The starting design is a nanobody modelled against the toxin RelE from Prolixibacteraceae, whose sequence here may cover only one domain.

Target sequence: MNDVFLLDSFKHDAKRLIKKYRSLKHELEAFISETESKGAQGVALGGGLFKARLAVRSKGKGKSGGMRIVSYQEIILASENNVIYLVAIYDKSEVSSIDSKHINQILKNFGAR

Starting nanobody: EVQLVESGGGVVQPGGSLRLSCAASGFTVRRANMYWYRQAAGIERELIASIFGAGRTNYVDSVKGRFTISRDNSENTMYLQMNSLRAEDTGLYYCTAYLGHRGRPVFDYDNYYWGQGTLVTVSS

Numbering runs sequentially along each chain, without an antibody scheme. In CDR1, N33 meets target F5 and Y85, and Y35 meets target F110. CDR2 lies against the target's tail, F110 to R113, and reaches its strand residues E74 and I76. CDR3 follows the target strand from D3 to L6 and rests its own F107 on a helix.

All structures and binding effects here come from computation and remain to be tested in the laboratory. Each design is made from, and compared with, the best one so far, called the incumbent.

What does G53P do in CDR2? The glycine has no lasting contact with the target. With proline, computed binding goes up sharply, and this design becomes the incumbent. P53 packs against target F5 and V83, although binder A54 leaves target I76 and binder N58 loses a hydrogen bond to target R113. The ring probably covers a hydrophobic patch and may also stiffen the loop.

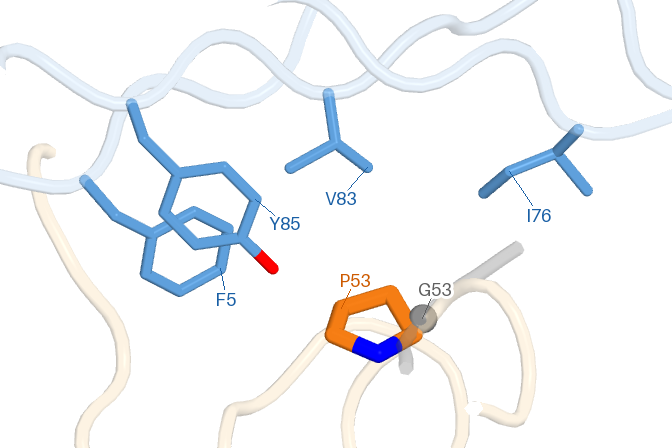
G53P is shown near target F5, I76, V83 and Y85, with the old residue gray, the new one orange and the target's residues blue. In every panel, a dashed line is a polar contact in that particular model; the text goes by what most predictions agree on, which may be fewer bonds.

How does R102F fare in CDR3? The arginine forms a salt bridge with target D3. The edit is predicted to be neutral, so the incumbent stays. Phenylalanine lies against D3 instead, suggesting that the charge pair adds little.

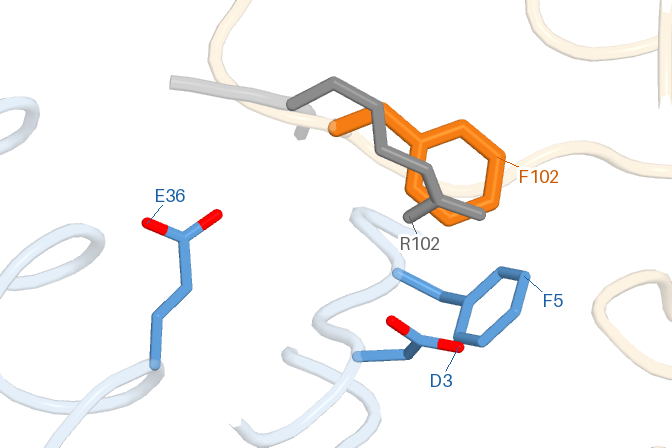
R102F is shown with target D3, F5 and E36.

What happens with N33S in CDR1? The asparagine rests on target F5. Serine is expected to reduce affinity and is not kept. It only grazes target F5 and Y85, probably being too small to pack against these rings.

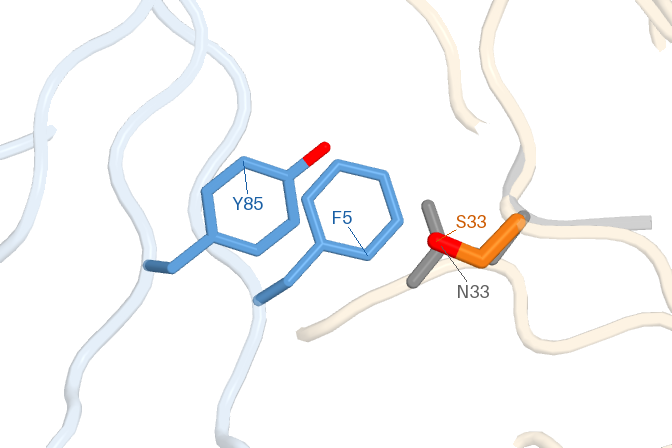
N33S appears beside target F5 and Y85.

What do P105G and V106A do together in CDR3? The proline brushes target E29, and the valine has no stable contact. The pair is predicted to be beneficial, and both edits enter the incumbent. The G105 backbone hydrogen-bonds to E29, while A106 lightly touches target E29 and I32. Binder R102 switches its salt bridge from target D3 to E36, and binder D108 approaches the like-charged E29. The loop may settle better against this helix, but neither edit can be credited alone.

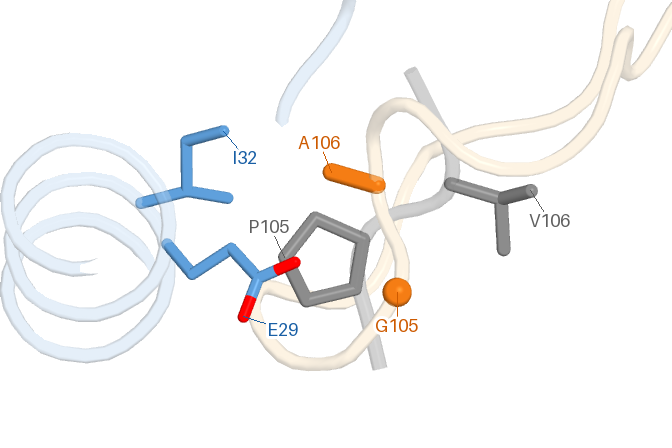
P105G and V106A are shown with target E29 and I32.

What about reversing a charge with R102E? The arginine now pairs with target E36. Computed binding hardly moves, and the incumbent stands. Glutamate makes only faint contact with target I32 and E36, so this salt bridge also seems dispensable.

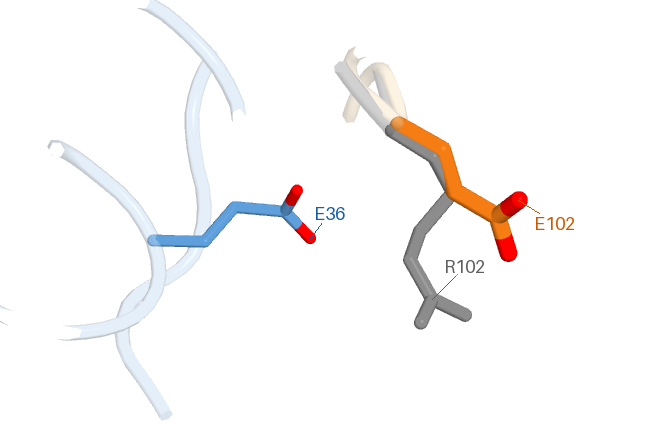
R102E appears beside target E36.

How do N33P and N58A fare together? N33 contacts target F5 and hydrogen-bonds to target Y85, while N58 in CDR2 lies against target G111. The combination is predicted to be severely damaging and is dropped. P33 packs against target F5, Y85 and F110, but A58 scarcely reaches the tail. New hydrogen bonds form elsewhere, yet binder P53 leaves F5, binder R56 loses its salt bridge to target E74, and binder H101 loses its backbone bond to target V4. The nanobody may sit differently, through either edit or both.

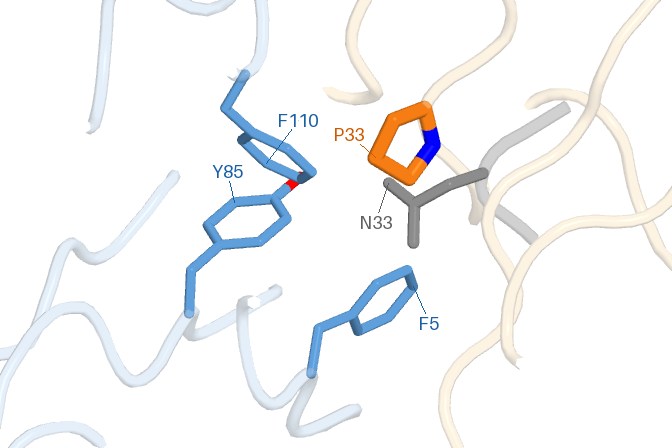
N33P is shown with target F5, Y85 and F110.

What follows from F107K in CDR3? The phenylalanine sits among target L6, F10, A14, I18, K25, L28 and I32. Computed binding goes down, so F107 stays. Lysine finds no steady partner, and the nearby bonds from binder G105 to target E29 and from binder D108 to target K25 disappear. A charged side chain probably cannot settle in this largely hydrophobic pocket.

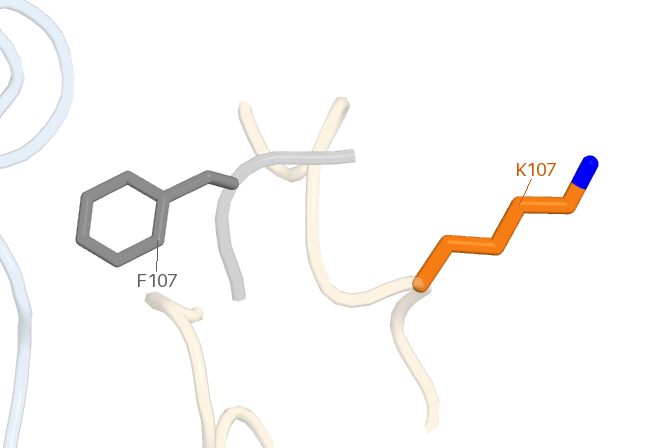
F107K is shown with the old binder laid onto the new pose and no target residue close enough to draw.

What is the effect of Y112N in CDR3? The tyrosine hydrogen-bonds to target D8. The edit is predicted to be tolerated, without displacing the incumbent. Asparagine merely skims target K11, which suggests that the bond to D8 is worth little.

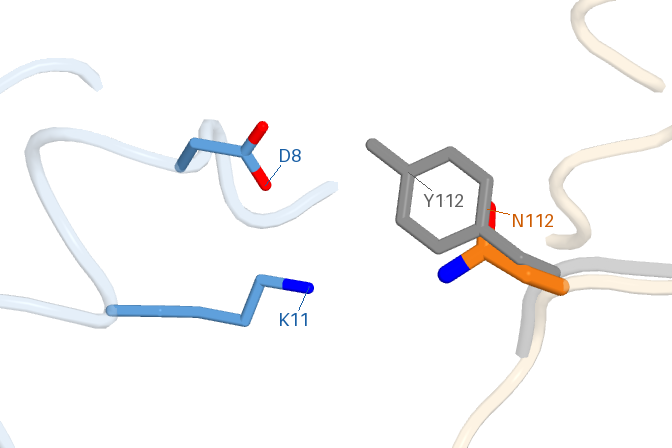
Y112N appears with target D8 and K11.

How does H101I compare? This CDR3 histidine touches target L6 and makes a backbone-to-backbone hydrogen bond with target V4. Expected affinity is about the same, and H101 remains. Isoleucine preserves both contacts, and binder D110 gains a salt bridge with target K11. A backbone bond needs no particular side chain, which may explain the tolerance.

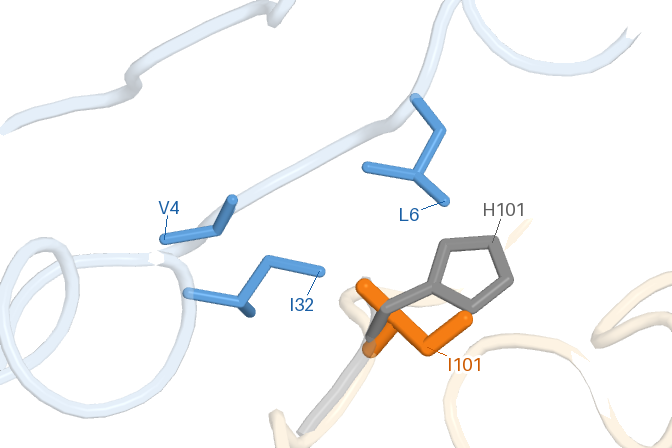
H101I is shown with target V4, L6 and I32.

What comes of combining Y35L and F107V? Y35 now only grazes target F110, while F107 fills the hydrophobic pocket. This design is expected to reduce affinity greatly and is set aside. L35 has no lasting contact, and V107 retains only target L6 and L28. Binder N33 and G105 lose their hydrogen bonds to the target, and binder R102 its salt bridge. Valine probably underfills the pocket, though Y35L may share the blame.

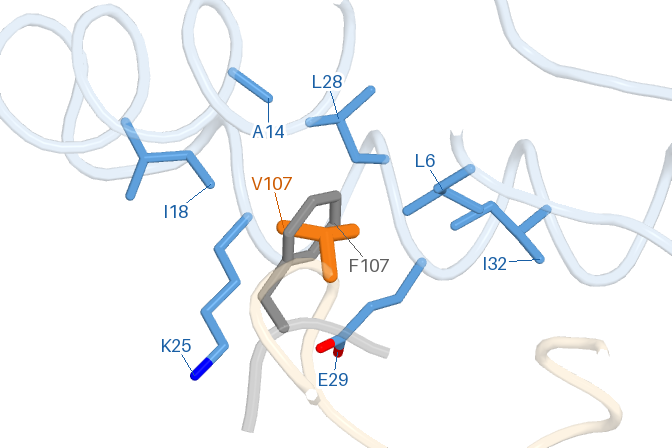
F107V is shown among target L6, A14, I18, L28 and I32.

What does N33V do? The asparagine lies on target F5 and hydrogen-bonds to target Y85. Valine is predicted to be advantageous and joins the incumbent. It keeps the F5 contact without the hydrogen bond, while binder F52 gains packing against target Y85 and A112, and binder Y98 against target F110. A branched, nonpolar side chain probably suits this aromatic patch better than asparagine or serine.

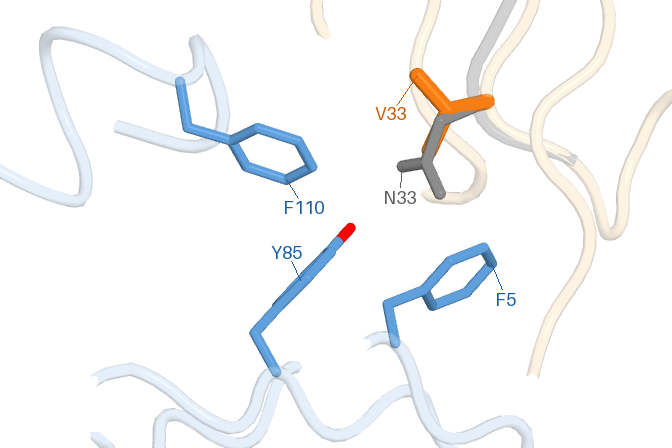
N33V appears with target F5, Y85 and F110.

How do R104Y and Y112D act together in CDR3? Both old residues make only glancing contacts, R104 with target E29 and S33, and Y112 with target D8 and K11. The pair is predicted to be deleterious and is not carried forward. Neither new residue holds a contact, and binder R102 and G103 lose their bonds to target E36. Making the loop more negative near acidic target residues may hurt, but the two effects cannot be separated.

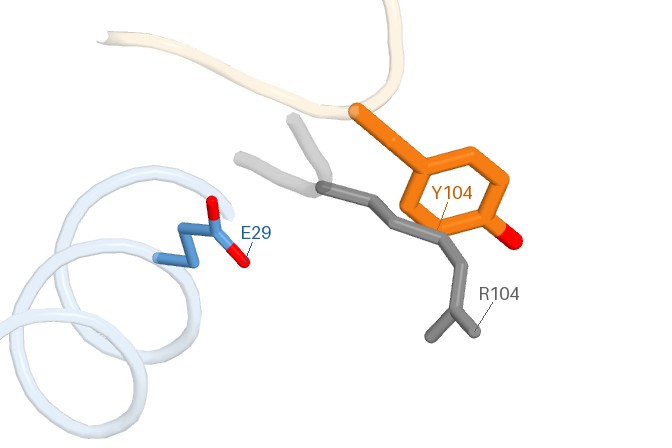
R104Y is shown with target E29.

What about Y98N in CDR3? The tyrosine packs against target F5 and F110 and hydrogen-bonds to the backbone of target L6. Computed binding falls, and the incumbent keeps Y98. Asparagine retains only the F5 contact, probably because it is too short to span the same surface.

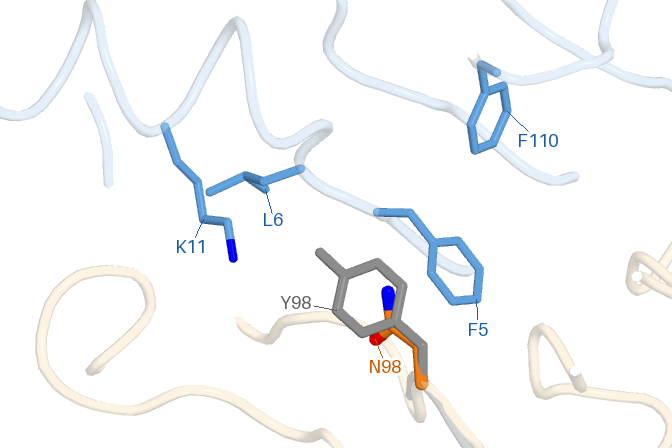
Y98N appears with target F5, L6, K11 and F110.

What happens with R102S? The incumbent's arginine forms a salt bridge with target E36. Serine is predicted to be neutral and is not adopted. It only brushes target I32 and E36. Since aromatic, acidic and small residues all do about as well as arginine, this side chain seems to contribute little.

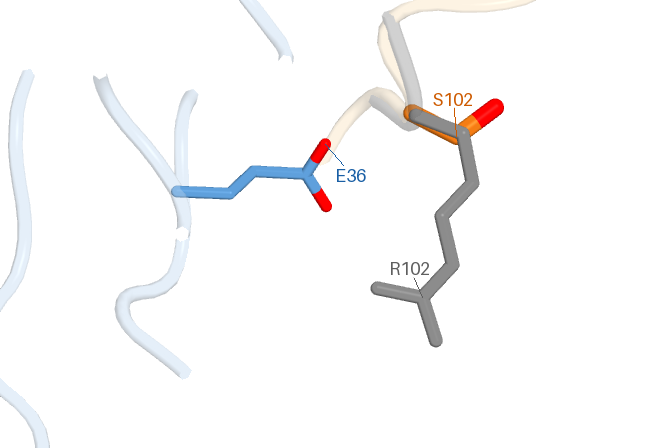
R102S is shown beside target E36.

What results from Y98P with Y112R? Y98 engages target F5, L6 and F110, while Y112 lightly touches target D8 and K11. Computed binding drops steeply, and the design is discarded. No reliable bound arrangement emerges, so contacts cannot explain the result. Proline removes the aromatic ring and could distort the base of CDR3, but the arginine may contribute too.

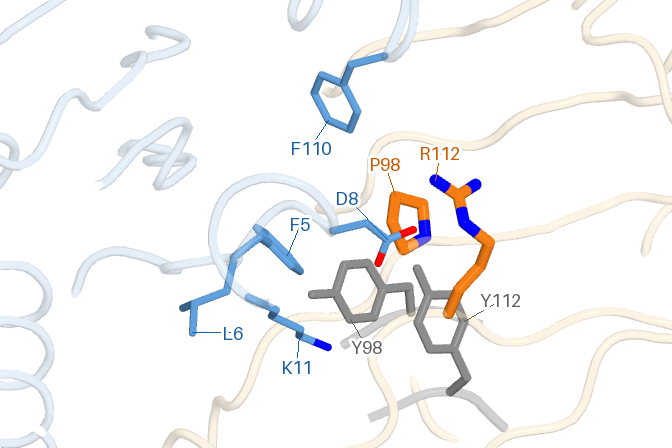
Y98P and Y112R are shown with target F5, L6, D8, K11 and F110.

How does a design with R56E and R104K fare? R56 in CDR2 hydrogen-bonds to the backbone of target G111 and R113 and lies along target A112 and R113, while R104 grazes target E29 and S33. The edits are expected to reduce affinity, and neither is kept. K104 keeps the same light contacts, but E56 hardly reaches the tail, and binder Y98 leaves target F110. Losing the hold on the tail is a plausible cause, though this design does not isolate it.

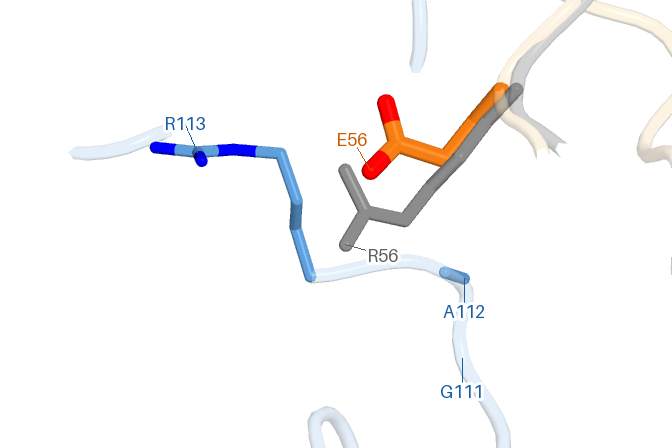
R56E appears with target G111, A112 and R113.

What is the effect of Y112F? The tyrosine skims target D8 and K11. Predicted affinity is essentially unchanged, leaving the incumbent in place. Phenylalanine makes no stable contact, consistent with a position at the edge of the interface.

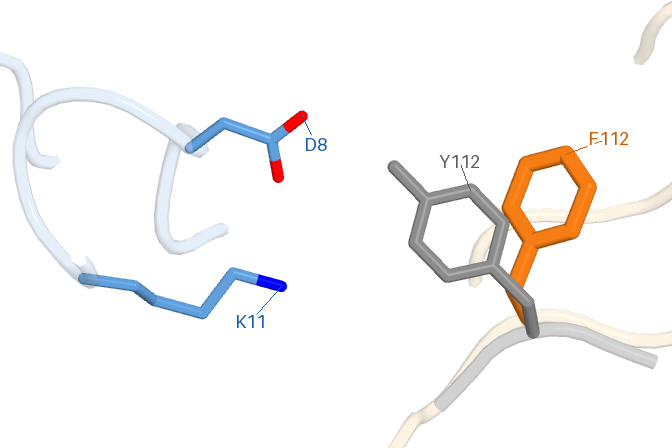
Y112F is shown with target D8 and K11.

What if R56E is paired with A54R? A54 lightly touches target E74 and I76, and R56 holds the target's tail. The combination is predicted to be damaging, so the incumbent stays. R54 packs against E74 and I76 and forms a salt bridge with E74, while E56 loses the tail and sits near that same acidic residue. Repulsion and the lost bonds may outweigh the new charge pair.

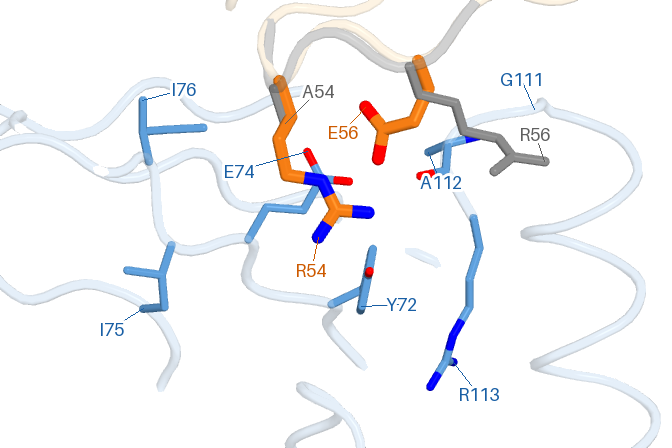
A54R and R56E are shown with target residues including E74, I76, G111 and R113.

What does R56L do on its own? The arginine lies along the target's tail and hydrogen-bonds to its backbone. Computed binding goes down, and R56 is retained. Leucine has no steady contact, and binder Y98 again leaves target F110. Like glutamate, leucine lacks arginine's reach and hydrogen-bond donors, which probably matter here.

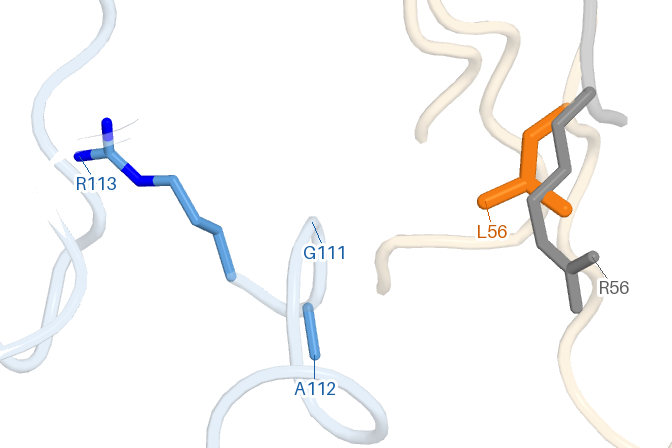
R56L appears with target G111, A112 and R113.

The best design overall carries N33V, G53P, P105G and V106A, which together are expected to enhance affinity greatly over the start. Its interface is predicted with confidence.

Final nanobody: EVQLVESGGGVVQPGGSLRLSCAASGFTVRRAVMYWYRQAAGIERELIASIFPAGRTNYVDSVKGRFTISRDNSENTMYLQMNSLRAEDTGLYYCTAYLGHRGRGAFDYDNYYWGQGTLVTVSS

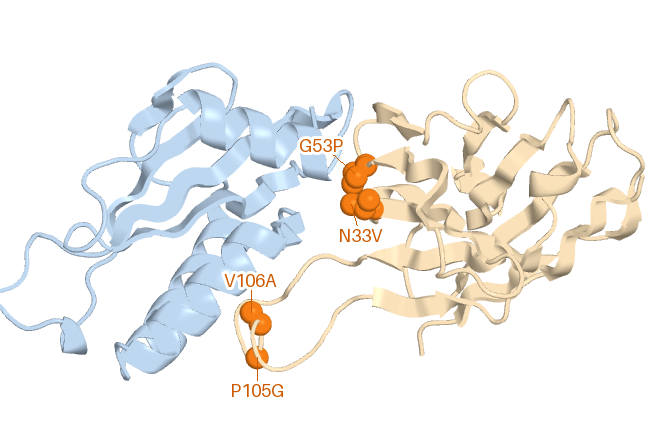
The final complex shows the target in pale blue and the binder in pale orange, with side chains that differ from the start as orange spheres.

What, then, does this target want from a binder? The predictions favor nonpolar packing in two places. The patch around target F5, V83, Y85 and F110 is best covered by a binder with valine at 33, proline at 53 and the aromatic F52 and Y98, the last also bonding to the target's backbone. The pocket lined by target L6, F10, A14, I18, L28 and I32 favors a large hydrophobic residue, binder F107. Around these, the predictions favor arginine at binder position 56 to hold the target's tail, and the small pair G105 and A106 beside target E29.

Binder positions 101, 102 and 112 tolerate the single edits tried, and a salt bridge from 102 brings little predicted benefit. The predictions argue against serine at 33, asparagine at 98, lysine at 107 and leucine at 56. They also disfavor the designs with proline at 33 or 98, valine at 107, glutamate at 56, or R104Y with Y112D, although these edits appear only in pairs.